# Designing a nanobody against a RES family NAD+ phosphorylase

The target is a RES family NAD+ phosphorylase from Betaproteobacteria.

Target sequence: MTAGKAPGITVWRIAKHTPEFSADDLSGGGAKKTGGRWNSKGRSVLYASASIALATLETLAHLGDSIAVRNAFLVRIDIALAVWERRSRLTPADLDPAWLAEPAGSATIAQGDRWLDSAVAAVLEVPSAIVPEESDLLINPAHADVRLIRASVARRFIYDPRP

Starting nanobody, numbered sequentially along the chain: QVQLVESGGGLVQPGGSLRLSCAASGFTFSDYTMNWYRQVPGQGLEWVTSIPSDGTPYYADSVKGRFTVSRDNPKSTVSLQMNSLKPEDTGVYYCMAYDQKRIGEEHWGQGTQVTVSS

Predicted starting complex, target first:
């Protein structure tokens, strides 16, 4: 039993180093530039998944070319337990029936934007659009509790699709 | 019933100041984050500032250093002090209450006009 280590929750992301952002960047600047399922362009947010396998599926589902997985990193995100316990949660029952649309529809974008703007919590748990029984996470980098969240590169991400 | 009533808007010259107020009723005020949004002519609705029940303020980059949000939980009011006003601050300012416990529940006021013009 490990004494003295504060309990927490680990969530996962797959990301690249870019000229603007390191793979373990917590600013949410990438999603700010592009938008996402849960945010408009111009709003900073960091996307993560509850498991490495889900993060992998999310990455592969959004690639048109498997070569784009090369030079990516598995990023570990450690969330203090108190921050995790204060997280916001949405379930499929809470969502507009079109929430699974591709490309993302205005309903989930508006929900994410309002949650970010209102600074309710540092973390929002949402259903994965790919595996709705499992969770993706939004992290609001502007929220004061982000100082209790840490990101680090765990390793290179390697995916070798076999014939 | 839930009501949010904004006041304090008006016409002001560039560099001037205004103080907006939003009086809330019909819900437990301390359970909500209070927000200010604005509708700027020729643009969509823009987030301006938020203040959760713990009093920690958050600001859009365009207003930091010029605007100050505050809340008075016993009086169920939120205020927005706007200093160094610019023409681009012109718009209809809306108070919005966002439920901290039931994500997605929003209550909106009817808005108050702020005009910054020579």
């Amino acid at each position: 039993m490990t004494a003295g280590k504060a309990p927490g929750i680990t969530v996962w992301r797959i990301a690249k180093h870019t000229p603007e952002f390191s793979a373990d960047d917590l600013s949410g600047g990438g999603a700010k530039k592009t938008g996402g399922r849960w945010n408009s362009k111009g709003r900073s947010v960091l996307y993560a998944s509850a498991s490495i396998a889900l993060a992998t599926l999310e990455t592969l589902a959004h690639l048109g070319d498997s070569i784009a997985v090369r030079n990516a990193f598995l990023v570990r995100i450690d969330i203090a337990l108190a921050v995790w316990e204060r997280r916001s949660r949405l379930t499929p029952a809470d969502l507009d029936p079109a929430w699974l649309a591709e490309p993302a529809g205005s309903a989930t974008i508006a929900q994410g934007d309002r949650w970010l703007d209102s600074a309710v919590a540092a973390v929002l748990e949402v259903p994965s659009a790919i595996v709705p029984e499992e969770s993706d996470l939004l992290i609001n980098p502007a929220h004061a509790d982000v100082r209790l969240i840490r990101a680090s590169v765990a390793r290179r991400f390697i995916y070798d699709p076999r014939p | 019933q839930v009501q949010l009533v904004e006041s304090g808007g008006g016409l002001v010259q560039p560099g001037g100041s205004l103080r907006l107020s939003c009086a809330a009723s019909g819900f437990t005020f301390s359970d909500y984050t209070m927000n200010w949004y604005r509708q700027v002519p020729g643009q969509g609705l823009e987030w301006v500032t938020s203040i959760p029940s713990d009093g920690t303020p958050y600001y859009a980059d365009s207003v930091k250093g010029r605007f100050t949000v505050s809340r008075d939980n016993p009086k169920s009011t939120v205020s927005l002090q706007m200093n160094s006003l610019k023409p681009e601050d012109t718009g209809v300012y809306y108070c919005m209450a966002y439920d901290q416990k039931r994500i997605g529940e929003e209550h909106w006021g009817q808005g108050t006009q702020v005009t910054v013009s020579s």

All structures and binding effects here come from computation, not from measurement.

## Step 1

Can you order a binder with Thr33 to Ala, Tyr58 to Arg, Tyr98 to Leu and Lys101 to Arg without worrying about losing binding?

Prediction: Yes, binding should improve, and this variant becomes the current lead.

In CDR2, Tyr58 lay against the target's Ala119 and His143 and hydrogen-bonded to its Ala144 backbone. Arg58 instead bonds to the backbone of target Leu116 and Asp117. In CDR3, Lys101 had no stable contact, whereas Arg101 bonds to the target's Glu85 backbone and pairs its own backbone with Arg89.

The smaller Ala33 (CDR1) loses a hydrogen bond to target Ser118, and Leu98 (CDR3) only grazes the helix that tyrosine rested on. The arginines may outweigh these losses, but this step cannot separate the mutations.

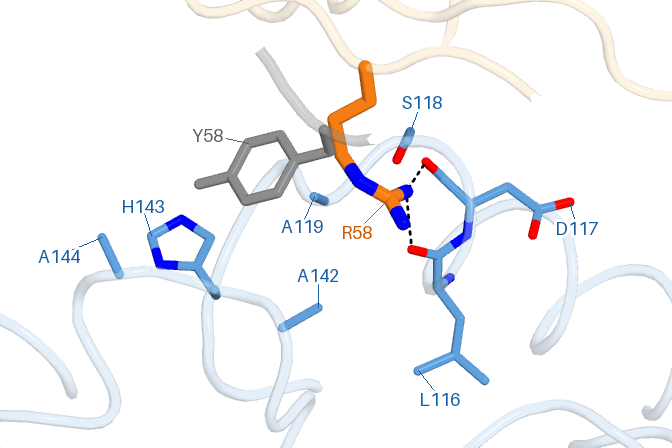
Tyr58 to Arg near target Leu116, Asp117 and Ala119, with the old side chain gray, the new one orange and the target's residues blue. Throughout, dashed lines are the polar contacts of just the one model drawn; the description keeps to bonds found in a majority of the models.

## Step 2

Do Arg58 to Leu, Leu98 to Ile, Ile103 to Pro and Glu106 to Asp do anything to binding at all?

Prediction: Yes, they weaken it.

Leucine cannot make the side-chain hydrogen bonds of Arg58. In CDR3, Pro103 keeps nonpolar contact with target Leu90, Trp115 and Leu124 but, lacking an amide hydrogen, loses Ile103's backbone bond with Arg89. Ile98 settles against target Arg114, and Asp106 preserves the salt bridge to it. The lost hydrogen bonds are a plausible cause.

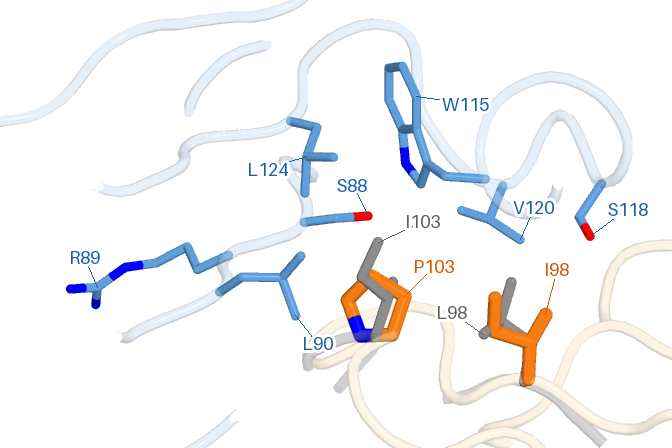
Ile103 to Pro and Leu98 to Ile near target Arg89, Leu90, Trp115 and Leu124.

## Step 3

Can a variant with Ser50 to Ile, Arg58 to Asp, Arg101 to Gln and Ile103 to Arg out-bind the current lead?

Prediction: No, it falls far short.

No reliable bound arrangement emerges, so only the old contacts can guide us. Both hydrogen-bonding arginines are gone, a charge replaces Ile103 on a hydrophobic patch, and a branched group replaces CDR2's small Ser50 against target Ser118. Any of these could hurt.

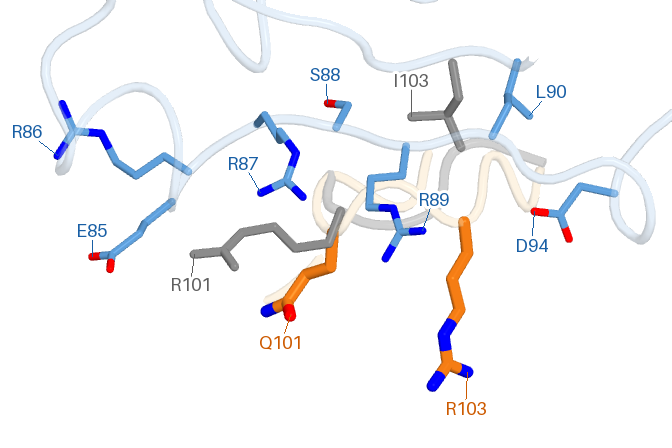
Ile103 to Arg and Arg101 to Gln, laid onto the current lead's pose near target Glu85, Arg89 and Leu90.

## Step 4

How would you characterise the effect of Arg101 to Asp on binding?

Prediction: Unfavourable. Binding suffers greatly.

The backbone pairing with target Arg89 survives, but the bond to the Glu85 backbone disappears. Aspartate is short, cannot donate a side-chain hydrogen bond and brings negative charge near a glutamate. This lone mutation suggests that arginine's reach and donor groups matter here.

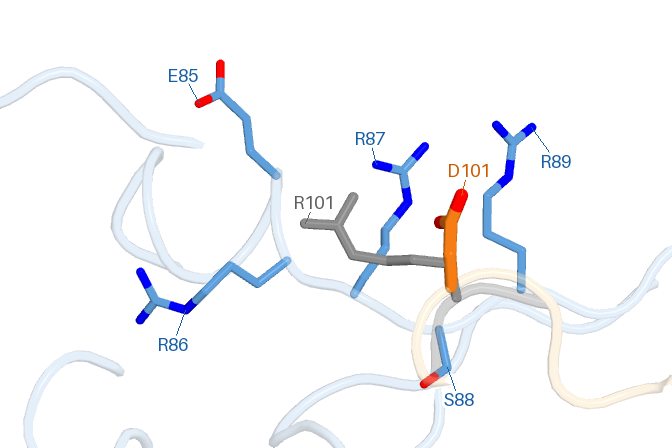
Arg101 to Asp beside target Glu85 through Arg89.

## Step 5

Is the combination of Ser50 to His, Arg101 to Tyr, Gly104 to Ser and Glu106 to Asp an upgrade over the current lead?

Prediction: No, it is a large downgrade.

The model cannot place this binder with confidence. Losing Arg101's bond to target Glu85 is a likely contributor, given step 4, and His50 may crowd target Ser118. Ser104 adds bulk where CDR3 brushed the target, and Asp106 shortens the partner of target Arg114, but their effects are unresolved.

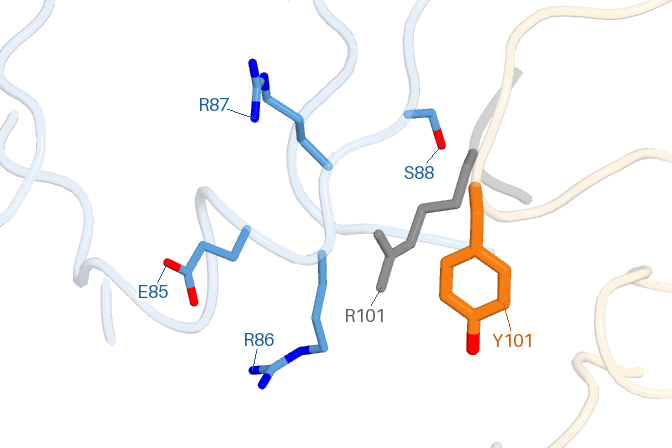
Arg101 to Tyr, laid onto the current lead's pose near target Glu85 through Ser88.

## Step 6

True or false: do Pro52 to Leu, Pro57 to Thr and Gly104 to Ala make this a weaker binder?

Prediction: False, it becomes stronger and takes over as the current lead.

In CDR2, Pro52 only skimmed target Ser118 and Ala119, while Leu52 reaches the hydrophobic Val120. Ala104 turns glycine's glancing contacts into packing against target Asp94. Position 57, also in CDR2, has no lasting contact either way. Modest added packing may explain the shared gain.

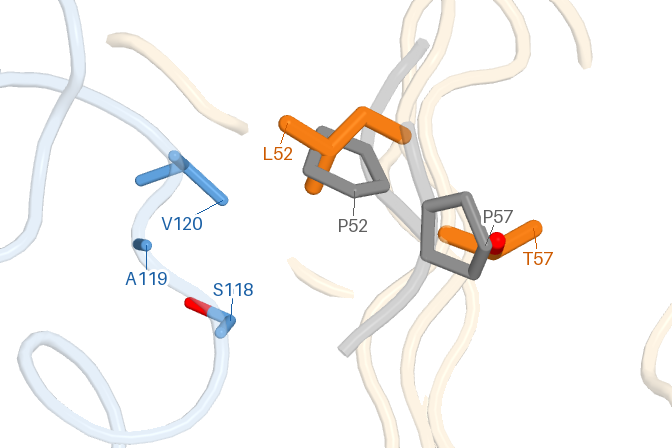
Pro52 to Leu and Pro57 to Thr, shown with target Ser118, Ala119 and Val120.

## Step 7

Can you order Asn35 to Gln without risking binding?

Prediction: No, binding likely drops sharply.

Asn35, in CDR1, lightly touched target Ser118, and the longer glutamine presses against it. The contacts do not explain the loss, though there may be little spare room here.

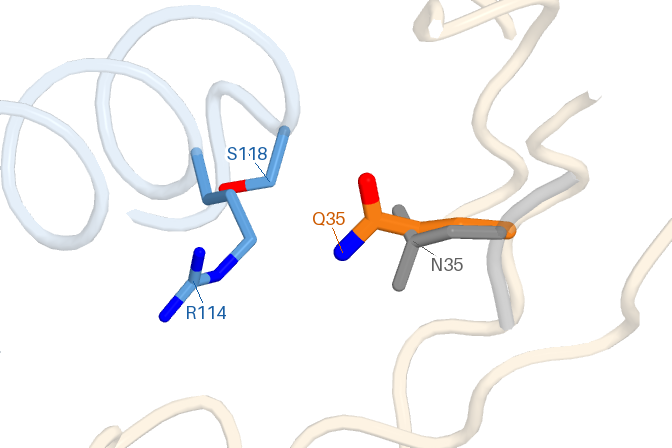
Asn35 to Gln near target Arg114 and Ser118.

## Step 8

Does Asp99 to His do anything to binding?

Prediction: Yes, it strengthens it, and His99 joins the current lead.

Neither residue at this CDR3 position makes steady contact with the target. Elsewhere, the binder's Leu52 gains contact with target Ala119, and its Met96 replaces Tyr37 against target Arg114. The benefit may be indirect, through loop shape or the removal of a negative charge.

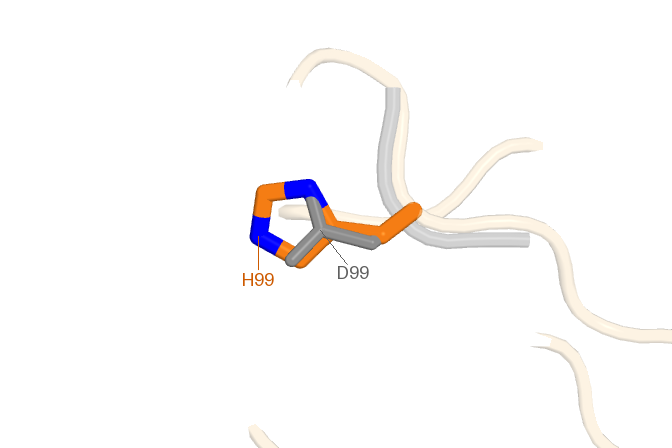
Asp99 to His, with no target residue close enough to be drawn.

## Step 9

Can a variant with Ser50 to Gly, Leu52 to Tyr, Arg58 to Gly and Ala104 to Ser bind more tightly than the current lead?

Prediction: No, it falls well behind, by a large margin.

There is no trustworthy model of this complex. The glycines remove side chains that touched target Leu116 through Ala119, and may loosen CDR2. Tyr52 is bulkier than the leucine against target Val120, and Ser104 is more polar than alanine. The blame cannot be divided.

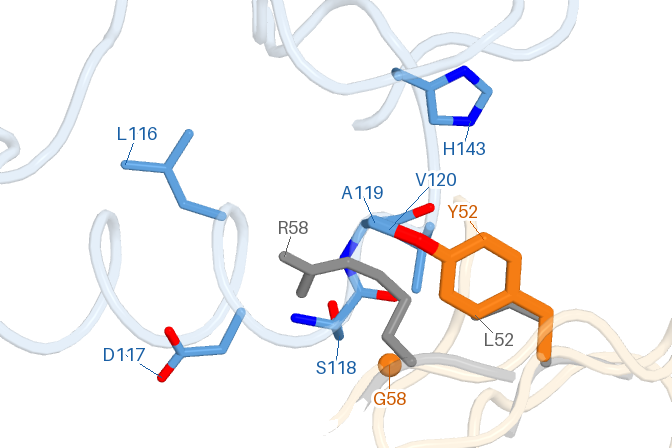
Leu52 to Tyr and Arg58 to Gly near target Leu116, Asp117, Ala119 and Val120.

## Step 10

What effect do Asn35 to Arg, Arg58 to Ser and Arg101 to Ser have on binding?

Prediction: A very unfavourable one. Binding suffers badly.

Arg35 gains a hydrogen bond to the target's Arg114 backbone, and Ser101 gains one to Arg89. However, the short serines lose the arginines' bonds to Glu85, Leu116 and Asp117. The binder's framework residues Tyr37 and Trp47 also let go of Asp117. The new bonds apparently cannot replace the old.

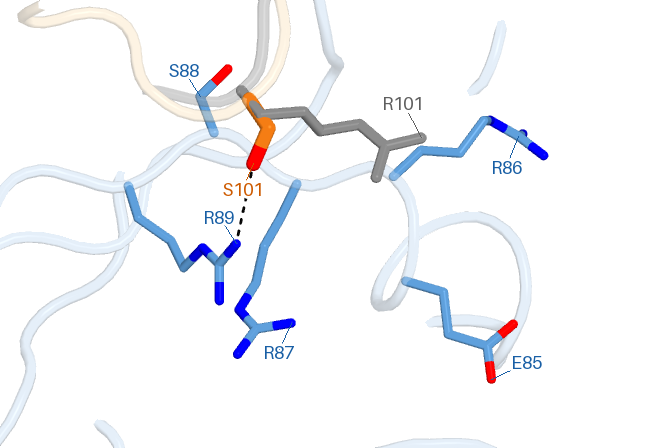
Arg101 to Ser beside target Glu85 through Arg89.

## Step 11

Would Leu52 to Asn, Arg58 to Tyr, Gln100 to Pro and Arg102 to Asn upgrade the current lead?

Prediction: No, they are a downgrade.

Asn52 trades nonpolar packing for a hydrogen bond to the target's Ala119 backbone. Tyr58 still rests on Ala119 but loses the bonds to Leu116 and Asp117. In CDR3, Pro100 keeps a backbone bond to target Ser88 but leaves Val120, while position 102 stays peripheral. Several of these losses could contribute.

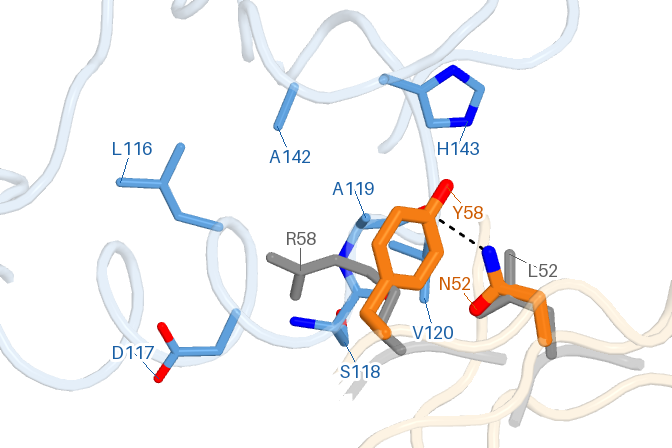
Arg58 to Tyr and Leu52 to Asn near target Leu116, Asp117, Ala119 and Val120.

## Step 12

True or false: does Ser50 to Thr weaken binding?

Prediction: False, binding barely shifts. The current lead keeps Ser50.

Threonine sits against target Ser118 as serine did. The binder's Leu52 loses contact with target Ala119, and its Met96 with Arg114, yet the extra methyl group seems tolerated overall.

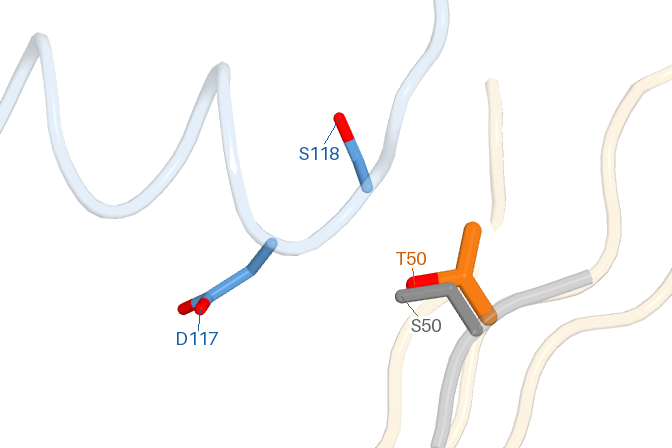
Ser50 to Thr beside target Asp117 and Ser118.

## Step 13

Can you order Ile103 to Val without worrying about binding?

Prediction: Yes, binding should hold steady, though the current lead keeps Ile103.

The shorter valine touches target Ser88 and Leu90, giving up Trp115, Leu124 and the backbone bond with Arg89. The contacts do not explain the tie, but it suggests that losing this bond alone need not be costly.

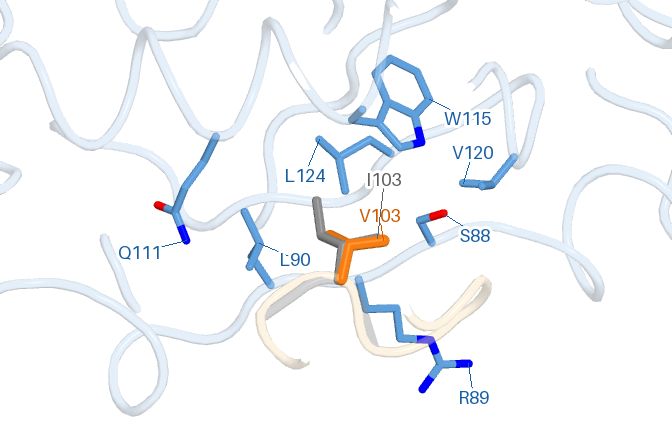
Ile103 to Val near target Ser88, Leu90, Trp115 and Leu124.

## Step 14

Do Ser50 to Pro, Leu98 to Ile, Arg102 to Thr and Ala104 to Trp change binding at all?

Prediction: Yes, they weaken it greatly.

Pro50 still meets target Ser118, while Ile98 and Thr102 make only faint contact, like their predecessors. Trp104 lies on target Leu90 instead of Asp94, and the binder's Leu52 and Arg58 stop packing against target Ala119. Proline may distort CDR2, or tryptophan may be too large, but neither is tested alone.

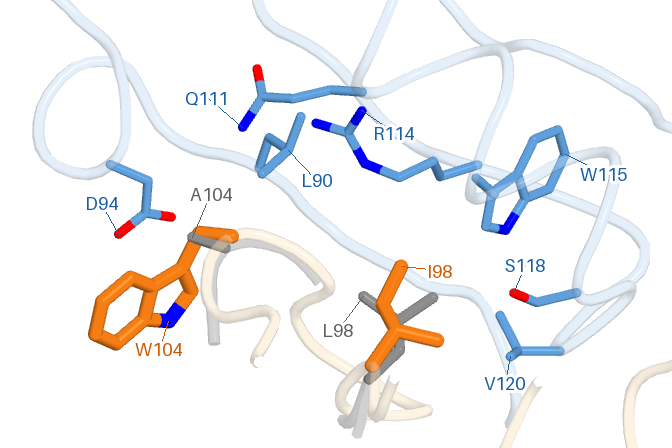
Ala104 to Trp and Leu98 to Ile near target Leu90, Asp94, Arg114 and Val120.

## Step 15

Can the Arg58 to Tyr variant out-bind the current lead?

Prediction: No, it falls short.

Tyrosine keeps the contact with target Ala119 but loses the backbone bonds to Leu116 and Asp117. Arginine probably suits this helix end because it can donate hydrogen bonds to exposed carbonyls. Made alone, this reversal supports a role for Arg58 in the gain at step 1.

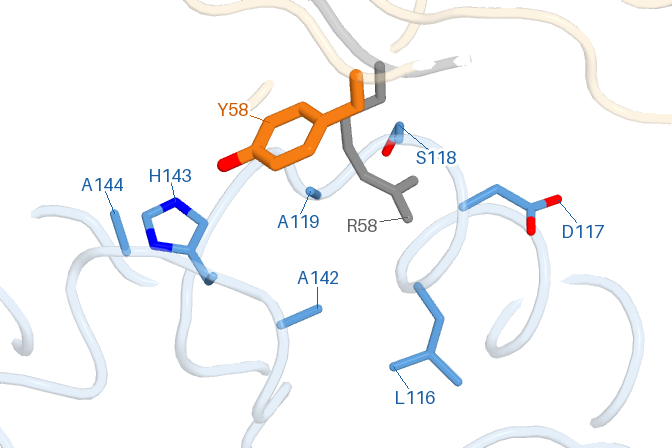
Arg58 to Tyr near target Leu116, Asp117, Ala119 and His143.

## The final design and what this target wants

The best design comes from step 8 and is predicted, with a confidently modelled interface, to bind far better than the start. It carries Ala33, Leu52, Thr57, Arg58, Leu98, His99, Arg101 and Ala104.

Final sequence: QVQLVESGGGLVQPGGSLRLSCAASGFTFSDYAMNWYRQVPGQGLEWVTSILSDGTTRYADSVKGRFTVSRDNPKSTVSLQMNSLKPEDTGVYYCMALHQRRIAEEHWGQGTQVTVSS

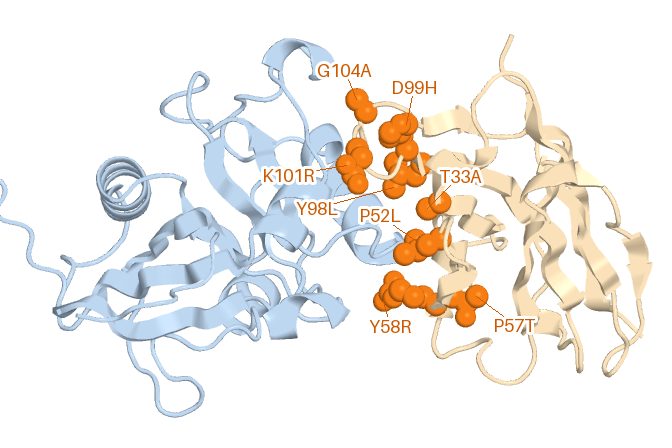
The final complex, with the target pale blue, the binder pale orange and side chains that differ from the start as orange spheres.

The predictions most clearly favor long hydrogen-bond donors that reach the target's backbone: Arg58 for Leu116 and Asp117, and Arg101 for Glu85. Around them, the binder's Tyr37 and Trp47 hold target Asp117, while Met96, Trp108 and the acidic Glu106 meet target Arg114.

The favored designs also have moderately sized nonpolar side chains: Leu52 against target Ala119 and Val120, Ile or Val at 103 against Leu90, and a small Ala104 against Asp94. Serine or threonine suits position 50, and histidine is preferred to aspartate at 99 despite making no steady contact.

The predictions argue against replacing either key arginine, especially with an acid at 101, and against lengthening Asn35. Bulky residues at 50 or 104, and proline at 50 or 103, also look risky, though they appear only alongside other mutations.